# Antibody Fv design against 4a-hydroxytetrahydrobiopterin dehydratase

The target is 4a-hydroxytetrahydrobiopterin dehydratase from Saccharomycetales incertae sedis.

Target sequence: MINKISKIPPIKLTSQQITGNLIGLRNWVCKDNNTSISKDFNFKNFEDTWSFLTKISMRSHLIGHHPTIVNTYNKVNLKLTTHDCNGLSDIDFKMAKKFDDYYKNYE

Starting Fv, numbered sequentially along each chain: VH: EVQLVESGGGLVQPGRSLRLSCTTSGFTFNVFIISWFRQAPGKGLEWVGFIRIKADDNTAEYAAFVKGRFTISRDDSRSIAYLQMTSLKPEDTAVYYCSRMTMVFRKVDYWGQGTLVTVSS VL: DILMTQTPLSLSVTPGQPASISCKSSQSLADWIGWIYLYWYLQKPGQSPQLLIYEASDRASGVPERFSGSGSGTDFTLKIRRVEAEDVGVYYCMQTKQTPFTFGQGTKVEIK

Here is the predicted structure of the unmutated complex.
């Protein structure tokens, strides 16, 4: 399936743009001097946790944009950044929202 | 509470000018795009244009029917956006709404109550 | 320009019965990441539009669960599981994929 034909080089967002995009997200916070965004996720059990991790891993690979994932048992931290622009781009925010959409099934 | 309130509508003759104001409160104005829409009596909704944030040089885009007659501006210090209308025509008669729009997601989530502009002889 | 076509243009519904509104776009409303720039609004009589659904299927805050959106690509549907008297008004789909932003013609929903 096609997933990279229309990839445009990412443009680094300014602090004003980052602030605006965070308003549309729930519980994502800036880290690393506004170069990344991060969120903690909690689950009922390990089976749900790994089901979630499976979904986000597949989506991340399809898009070609991978978060840093830290998991212990039923807790997951996700961190998004765009290395190509040494900061945050619109890709990070769209992926963050997609991860939030997956998480709705586990809340 | 997020609020947008349009003002400045009224009855004007064809060819005249009118400036609408969109006064906002309850949110961080300077990080939202402000979009204007209109609705002629008994008709559907129509996009007029929007103005980007300062980080995007306050650039604006307009629907084709505007043809340089309308100008959107913003004053971030007062949290107000403006729609300057010139060379008004009877077909510009409508209720005008301002709204806020998010940048990446382009979600228009809150609308004002609208202000009626009537253009007639 | 992206043409948005709504059907039907008018609906008369018995209270408690379901309603379904179709919106078709002349081109895909999805971007390369899969975000869908399709929105549904309800304009109740004498009121400004209110957001019901964003990204084709996500309910806005405070919107009752009886409202649901679905679809992808160019074909989208808004459903009301059990129509209530307060649901009367005109429903619009809108796209923000590209300027000019465009609306469907609207679907007037009435109680019979």
């Amino acid at each position: 399936m096609i997933n990279k034909i229309s990839k445009i080089p990412p443009i680094k967002l300014t602090s004003q743009q980052i602030t605006g995009n965070l308003i549309g997200l729930r519980n994502w916070v800036c880290k690393d001097n506004n170069t990344s965004i991060s969120k903690d996720f909690n689950f009922k059990n390990f089976e749900d946790t790994w089901s979630f991790l499976t979904k986000i891993s597949m989506r991340s690979h399809l898009i070609g944009h991978h978060p840093t994932i830290v998991n212990t048992y039923n807790k997951v931290n996700l961190k998004l950044t765009t290395h190509d622009c040494n900061g945050l781009s619109d890709i990070d925010f769209k992926m963050a929202k997609k991860f939030d959409d997956y998480y709705k099934n586990y809340e | 509470e997020v609020q947008l309130v349009e003002s400045g509508g009224g009855l004007v003759q064809p060819g005249r000018s009118l400036r609408l104001s969109c006064t906002t409160s309850g949110f961080t104005f300077n990080v939202f795009i402000i979009s204007w829409f209109r609705q002629a009596p008994g008709k559907g909704l129509e996009w007029v244009g929007f103005i980007r944030i300062k980080a995007d040089d306050n650039t604006a885009e307009y629907a084709a029917f505007v043809k340089g007659r309308f100008t959107i501006s913003r004053d971030d210090s007062r949290s107000i956006a403006y729609l300057q209308m010139t060379s008004l025509k009877p077909e510009d008669t409508a209720v005008y709404y301002c709204s806020r729009m998010t940048m990446v997601f382009r979600k228009v989530d809150y609308w004002g109550q609208g202000t009626l502009v009537t253009v007639s002889s | 320009d992206i043409l948005m076509t709504q059907t039907p243009l008018s609906l008369s519904v018995t209270p408690g019965q379901p309603a379904s509104i179709s919106c078709k776009s002349s081109q895909s409303l999805a971007d390369w990441i899969g975000w869908i720039y399709l929105y549904w609004y309800l304009q109740k009589p004498g009121q400004s539009p209110q957001l019901l659904i964003y990204e084709a299927s996500d309910r806005a805050s405070g919107v009752p669960e009886r409202f649901s959106g679905s679809g992808s690509g160019t074909d989208f549907t808004l459903k009301i599981r059990r129509v209530e008297a307060e649901d009367v008004g005109v429903y619009y789909c809108m796209q923000t994929k590209q300027t000019p932003f465009t609306f469907g013609q609207g679907t007037k929903v009435e109680i019979k």

All structures and binding outcomes described here were computed, not measured.

## Step 1: VL I33P

VL Ile33, in CDR-L1, rested against Ile91 and Lys94 on a target helix. With I33P, computed binding went down sharply, and the change was dropped. The variant could not be placed reliably on the target. Proline restricts the backbone and has no amide hydrogen, so it may have distorted the loop.

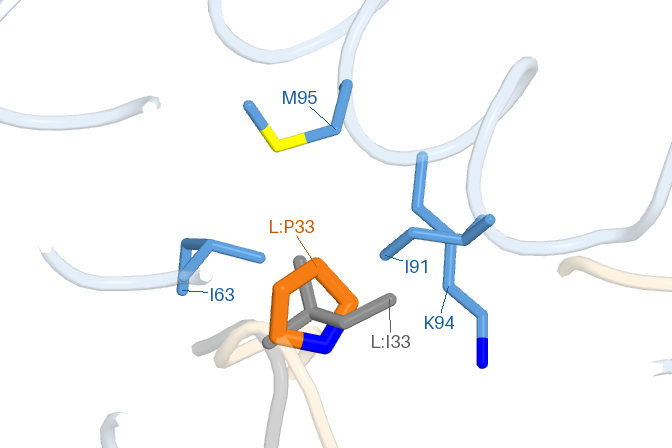
VL I33P beside target Ile63, Ile91, Lys94 and Met95, with the old side chain gray, the new one orange and target residues blue. Throughout, dashed lines are the polar contacts of just the one model drawn; a bond that most other predictions lack is treated as absent in the text.

## Step 2: VH D56N

D56N removed the charge from a CDR-H2 aspartate that hydrogen-bonded to target Gln17. Computed binding held about level, so the working design kept Asp56. The asparagine only grazed Gln17, suggesting that the hydrogen bond contributed little.

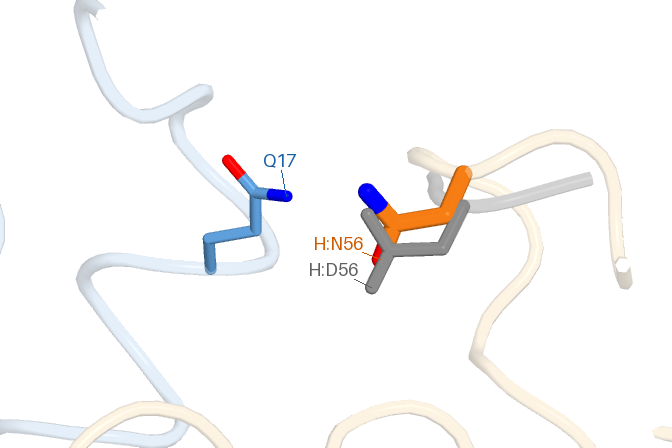
VH D56N with target Gln17.

## Step 3: VH I53L and T102S

VH Ile53, in CDR-H2, lay against target Gln16, while VH Thr102, in CDR-H3, had no consistent target contact. Together, I53L and T102S were predicted to improve binding, and both entered the working design. Leu53 still met Gln16, Ser102 stayed clear of the target, and VL Trp32 gained contacts with target Ile5 and Ile8. The Fv may have settled differently, but neither change could be credited alone.

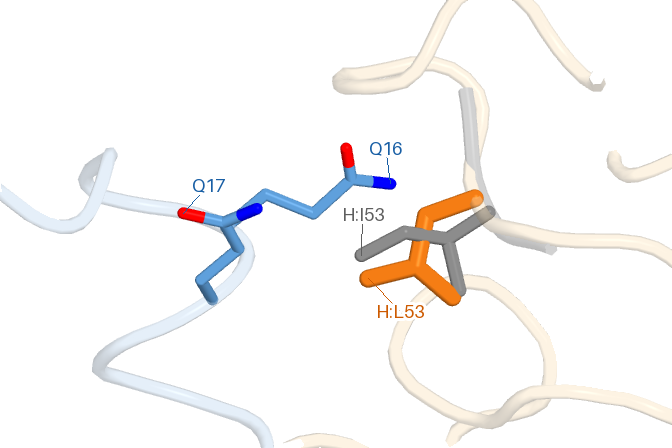
VH I53L with target Gln16 and Gln17.

## Step 4: VH M103S

M103S put a small polar residue in place of a CDR-H3 methionine that leaned on target Gln17. Computed binding went up, and the change was kept. Ser103 hydrogen-bonded to target Asn21, while VH Val104 reached target Leu13 and VH Val31 gained packing against target Gln16. A short hydroxyl-bearing side chain probably suited this polar helix face better than a long hydrophobic one.

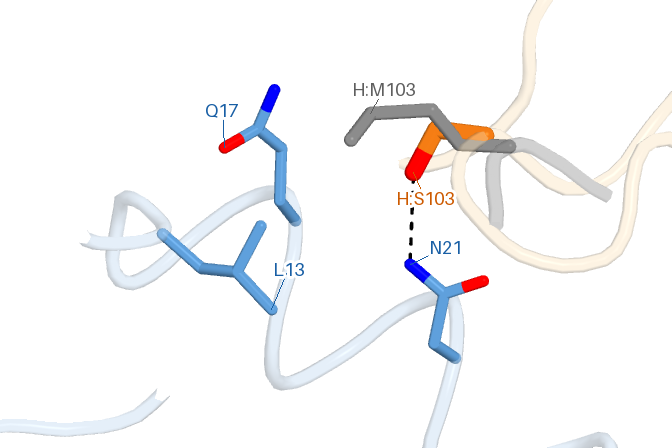
VH M103S among target Leu13, Gln17 and Asn21.

## Step 5: VH F105D

The ring of VH Phe105, in CDR-H3, sat among target Leu25, Phe93, Lys94 and Lys97. F105D was predicted to impair binding severely and was discarded. No dependable bound arrangement emerged. Despite the nearby lysines, the site probably needed nonpolar bulk, and burying a carboxylate against leucine and phenylalanine would be costly.

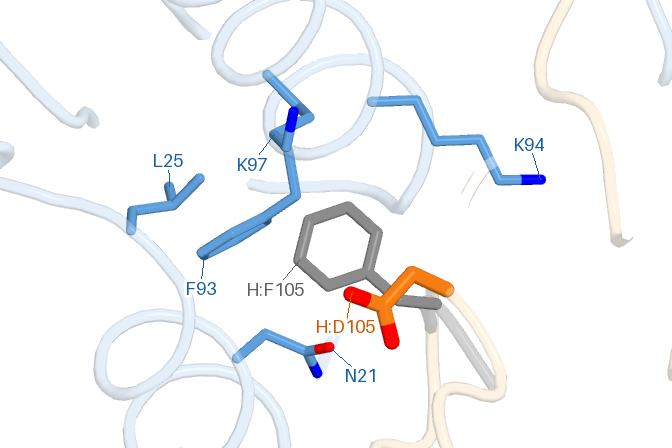
VH F105D with target Asn21, Leu25, Phe93, Lys94 and Lys97.

## Step 6: VH V104L

V104L enlarged a CDR-H3 valine that touched target Leu13, Asn21, Asp90 and Lys94 and made a backbone hydrogen bond to Asn21. Computed binding went down, so Val104 stayed. Leucine reached target Phe93 but lost Leu13, and both VH103 and VH104 lost their hydrogen bonds to Asn21. CDR-H2 contacts shifted too. The longer side chain likely nudged CDR-H3 out of register.

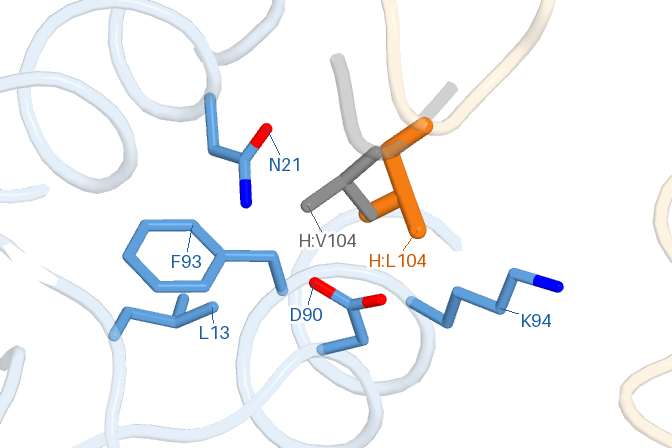
VH V104L among target Leu13, Asn21, Asp90, Phe93 and Lys94.

## Step 7: VL D31N

VL Asp31, in CDR-L1, formed a salt bridge with target Lys94. D31N sent computed binding down steeply and was not kept. The modelled position of the Fv became uncertain. Because asparagine is close to aspartate in size and shape, the missing negative charge was the likely cause.

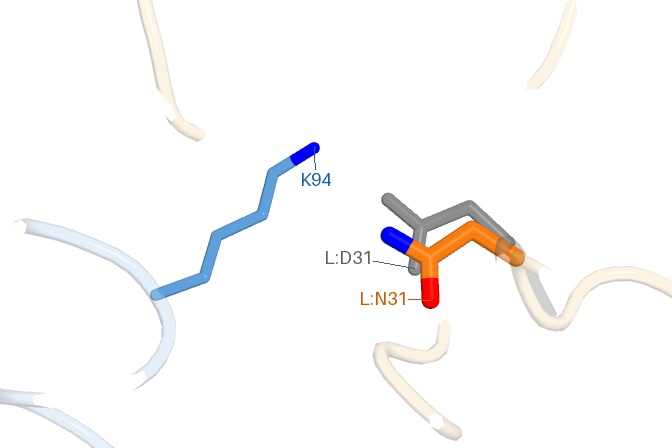
VL D31N, overlaid on the earlier design's pose, with target Lys94.

## Step 8: VL W35F

W35F trimmed a CDR-L1 tryptophan lying against target Lys94 and Lys97. It was predicted to improve binding and joined the working design. Phe35 retained the Lys94 contact, while VL Glu55 formed a salt bridge with Lys97 and no longer sat near the like-charged target Asp101. VH Ser103 also gained a backbone hydrogen bond to target Asn21. The smaller ring may have freed Lys97 to pair with the glutamate.

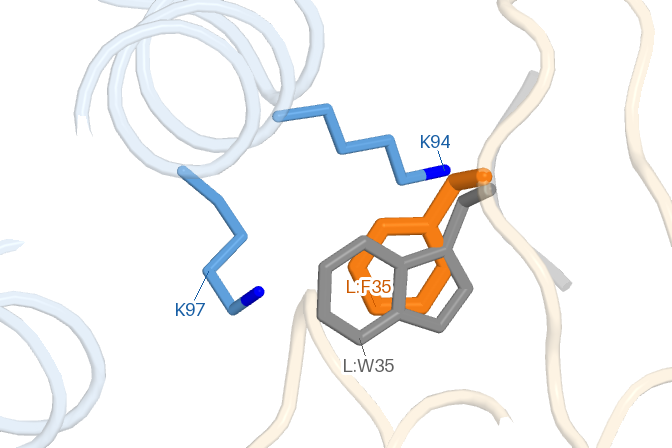
VL W35F beside target Lys94 and Lys97.

## Step 9: VH F105L

F105L put an aliphatic side chain in place of the ring contacting target Leu25, Phe93, Lys94 and Lys97. Computed binding went down, and Phe105 remained. Leucine gained a backbone hydrogen bond to target Asn21 but missed Leu25 and Lys97. VH Ser103 lost its backbone bond to Asn21, and VH Val104 and VL Trp32 each lost some packing. Hydrophobicity alone seemed insufficient without the ring's breadth.

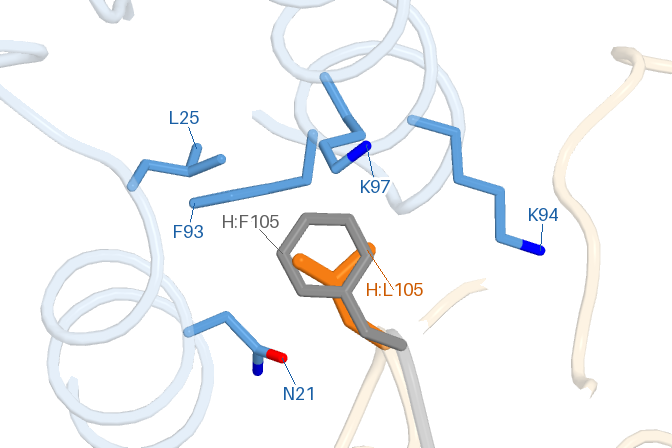
VH F105L with target Asn21, Leu25, Phe93, Lys94 and Lys97.

## Step 10: VH N30S

VH Asn30, in CDR-H1, hydrogen-bonded through its backbone to target Gln16. N30S left computed binding essentially unchanged and was not adopted. Serine made the same bond, as expected for a contact that does not use the side chain.

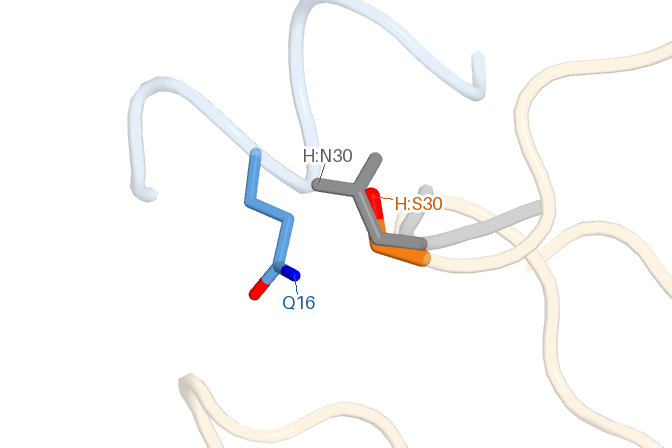
VH N30S with target Gln16.

## Step 11: VH N58Y

N58Y placed an aromatic ring at a CDR-H2 position with no lasting target contact. It was predicted neither to improve nor to impair binding, so Asn58 stayed. Tyrosine did not engage the target either. A backbone hydrogen bond from VL Ile33 to target Arg59 disappeared, apparently at little cost.

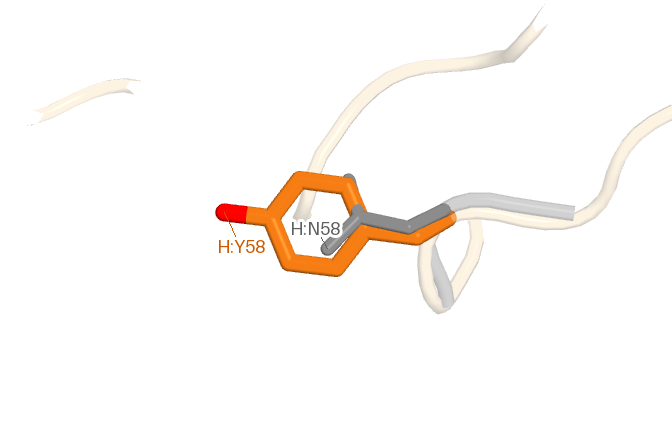
VH N58Y, with no target residue close enough to be drawn.

## Step 12: VL I33L

In the working design, VL Ile33 touched target Ile91 and Lys94, and its backbone bonded to target Arg59. Computed binding hardly moved with I33L, which was set aside. Leucine preserved these contacts and added target Ile63. The site appeared to accept either branched hydrophobic residue, though it had not accepted proline.

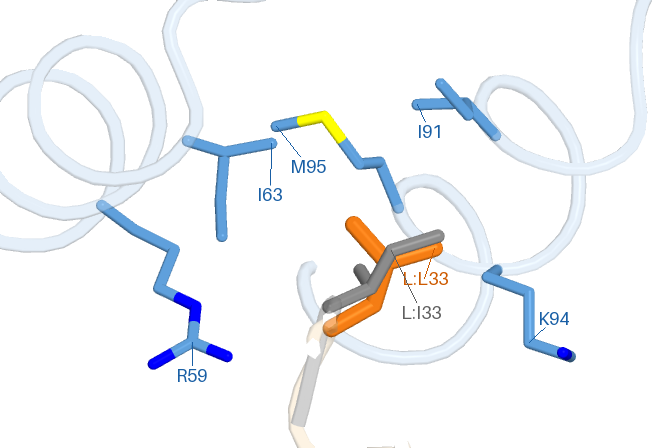
VL I33L among target Arg59, Ile63, Ile91, Lys94 and Met95.

## Step 13: VH K107R

VH Lys107, in CDR-H3, had no regular partner on the target. With K107R, computed binding went up, and the change was carried forward. Arginine hydrogen-bonded to the backbone of target Gly24. Its longer reach and multiple donors probably allowed a bond that lysine could not sustain.

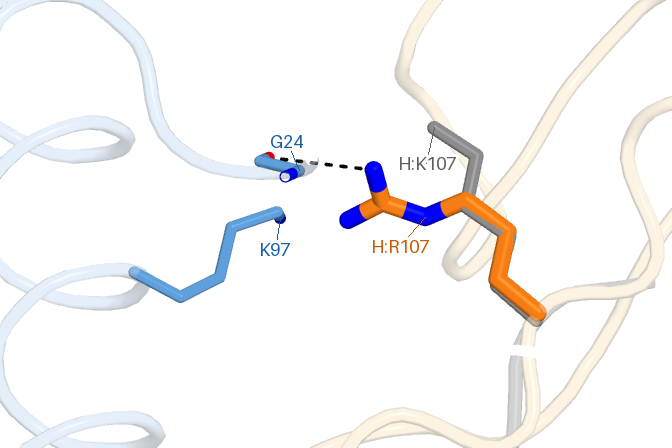
VH K107R near target Gly24 and Lys97.

## Step 14: VH L53S

L53S shortened the CDR-H2 leucine that covered target Gln16 and Gln17. The change was predicted to impair binding, so Leu53 was retained. Serine held neither glutamine, and a new contact between VH Phe105 and target Gly24 did not compensate. Even these polar residues seemed to favor a sizeable nonpolar neighbor along their stems.

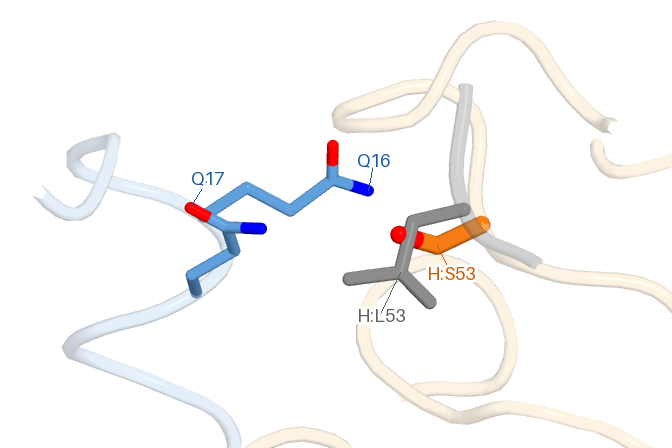
VH L53S with target Gln16 and Gln17.

## Step 15: VL A56G

A56G removed the methyl group of a CDR-L2 alanine that had no stable target contact. Computed binding stayed much the same, and the working design kept alanine. Glycine also stayed off the target, so there was probably little to gain or lose.

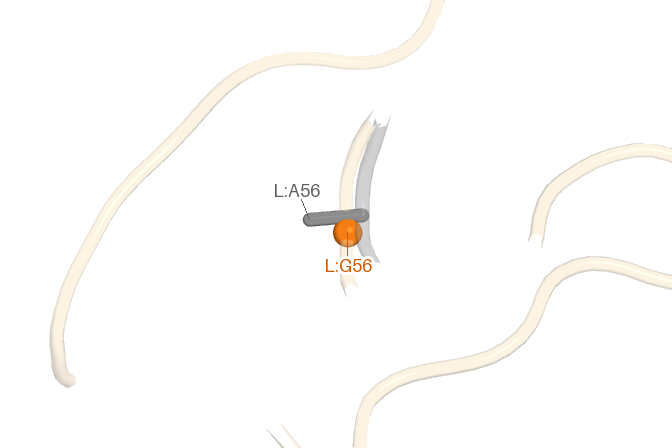
VL A56G, with no target residue near enough to show.

## Step 16: VH S103T

VH Ser103 hydrogen-bonded to target Asn21 through both its side chain and its backbone. S103T made no clear difference to computed binding and was not taken up. Threonine kept both bonds and touched target Gln17, while VH Leu53 lost its Gln17 contact. The shared hydroxyl probably mattered more than the extra methyl.

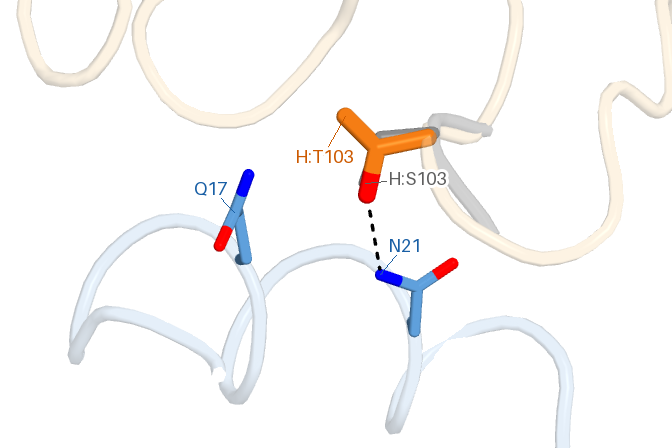
VH S103T with target Gln17 and Asn21.

## Final design

The best design carried VH I53L, T102S, M103S and K107R, together with VL W35F. Its computed binding was far above that of the starting Fv, and its interface was modelled with confidence.

Final sequence: VH: EVQLVESGGGLVQPGRSLRLSCTTSGFTFNVFIISWFRQAPGKGLEWVGFIRLKADDNTAEYAAFVKGRFTISRDDSRSIAYLQMTSLKPEDTAVYYCSRMSSVFRRVDYWGQGTLVTVSS VL: DILMTQTPLSLSVTPGQPASISCKSSQSLADWIGFIYLYWYLQKPGQSPQLLIYEASDRASGVPERFSGSGSGTDFTLKIRRVEAEDVGVYYCMQTKQTPFTFGQGTKVEIK

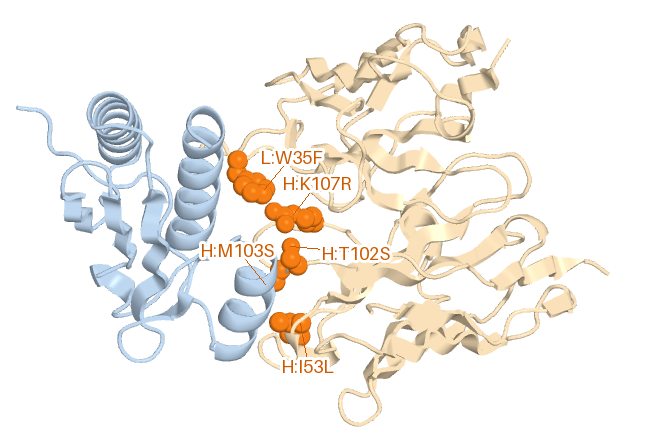
The final complex, with the target pale blue, the Fv pale orange and side chains that differ from the start as orange spheres.

## What the predictions favor

The predictions favored a binder spanning two helical stretches of the target, Gln16 to Gly24 and Asp90 to Lys104.

Along the first, they favored a branched hydrophobic residue at VH53 against target Gln16 and Gln17, serine or threonine at VH103 for target Asn21, and arginine at VH107 for the target Gly24 backbone. Between the stretches, compact VH Val104 preserved the Asn21 hydrogen bonds, and aromatic VH Phe105 covered target Leu25, Phe93 and Lys97.

Along the second, they favored acidic partners for the target's lysines, most clearly VL Asp31 for Lys94. In the final model, VL Glu55 and Asp58 paired with Lys97, and Asp58 also with Lys104, although it remained near target Asp101. Phenylalanine was preferred to tryptophan at VL35, and either isoleucine or leucine served at VL33 against target Ile91.

The predictions argued most strongly against proline at VL33, aspartate at VH105 and loss of the charge at VL31. Leucine at VH104 or VH105 and serine at VH53 were also unfavorable. The changes tried at VH30, VH56, VH58 and VL56 made little computed difference.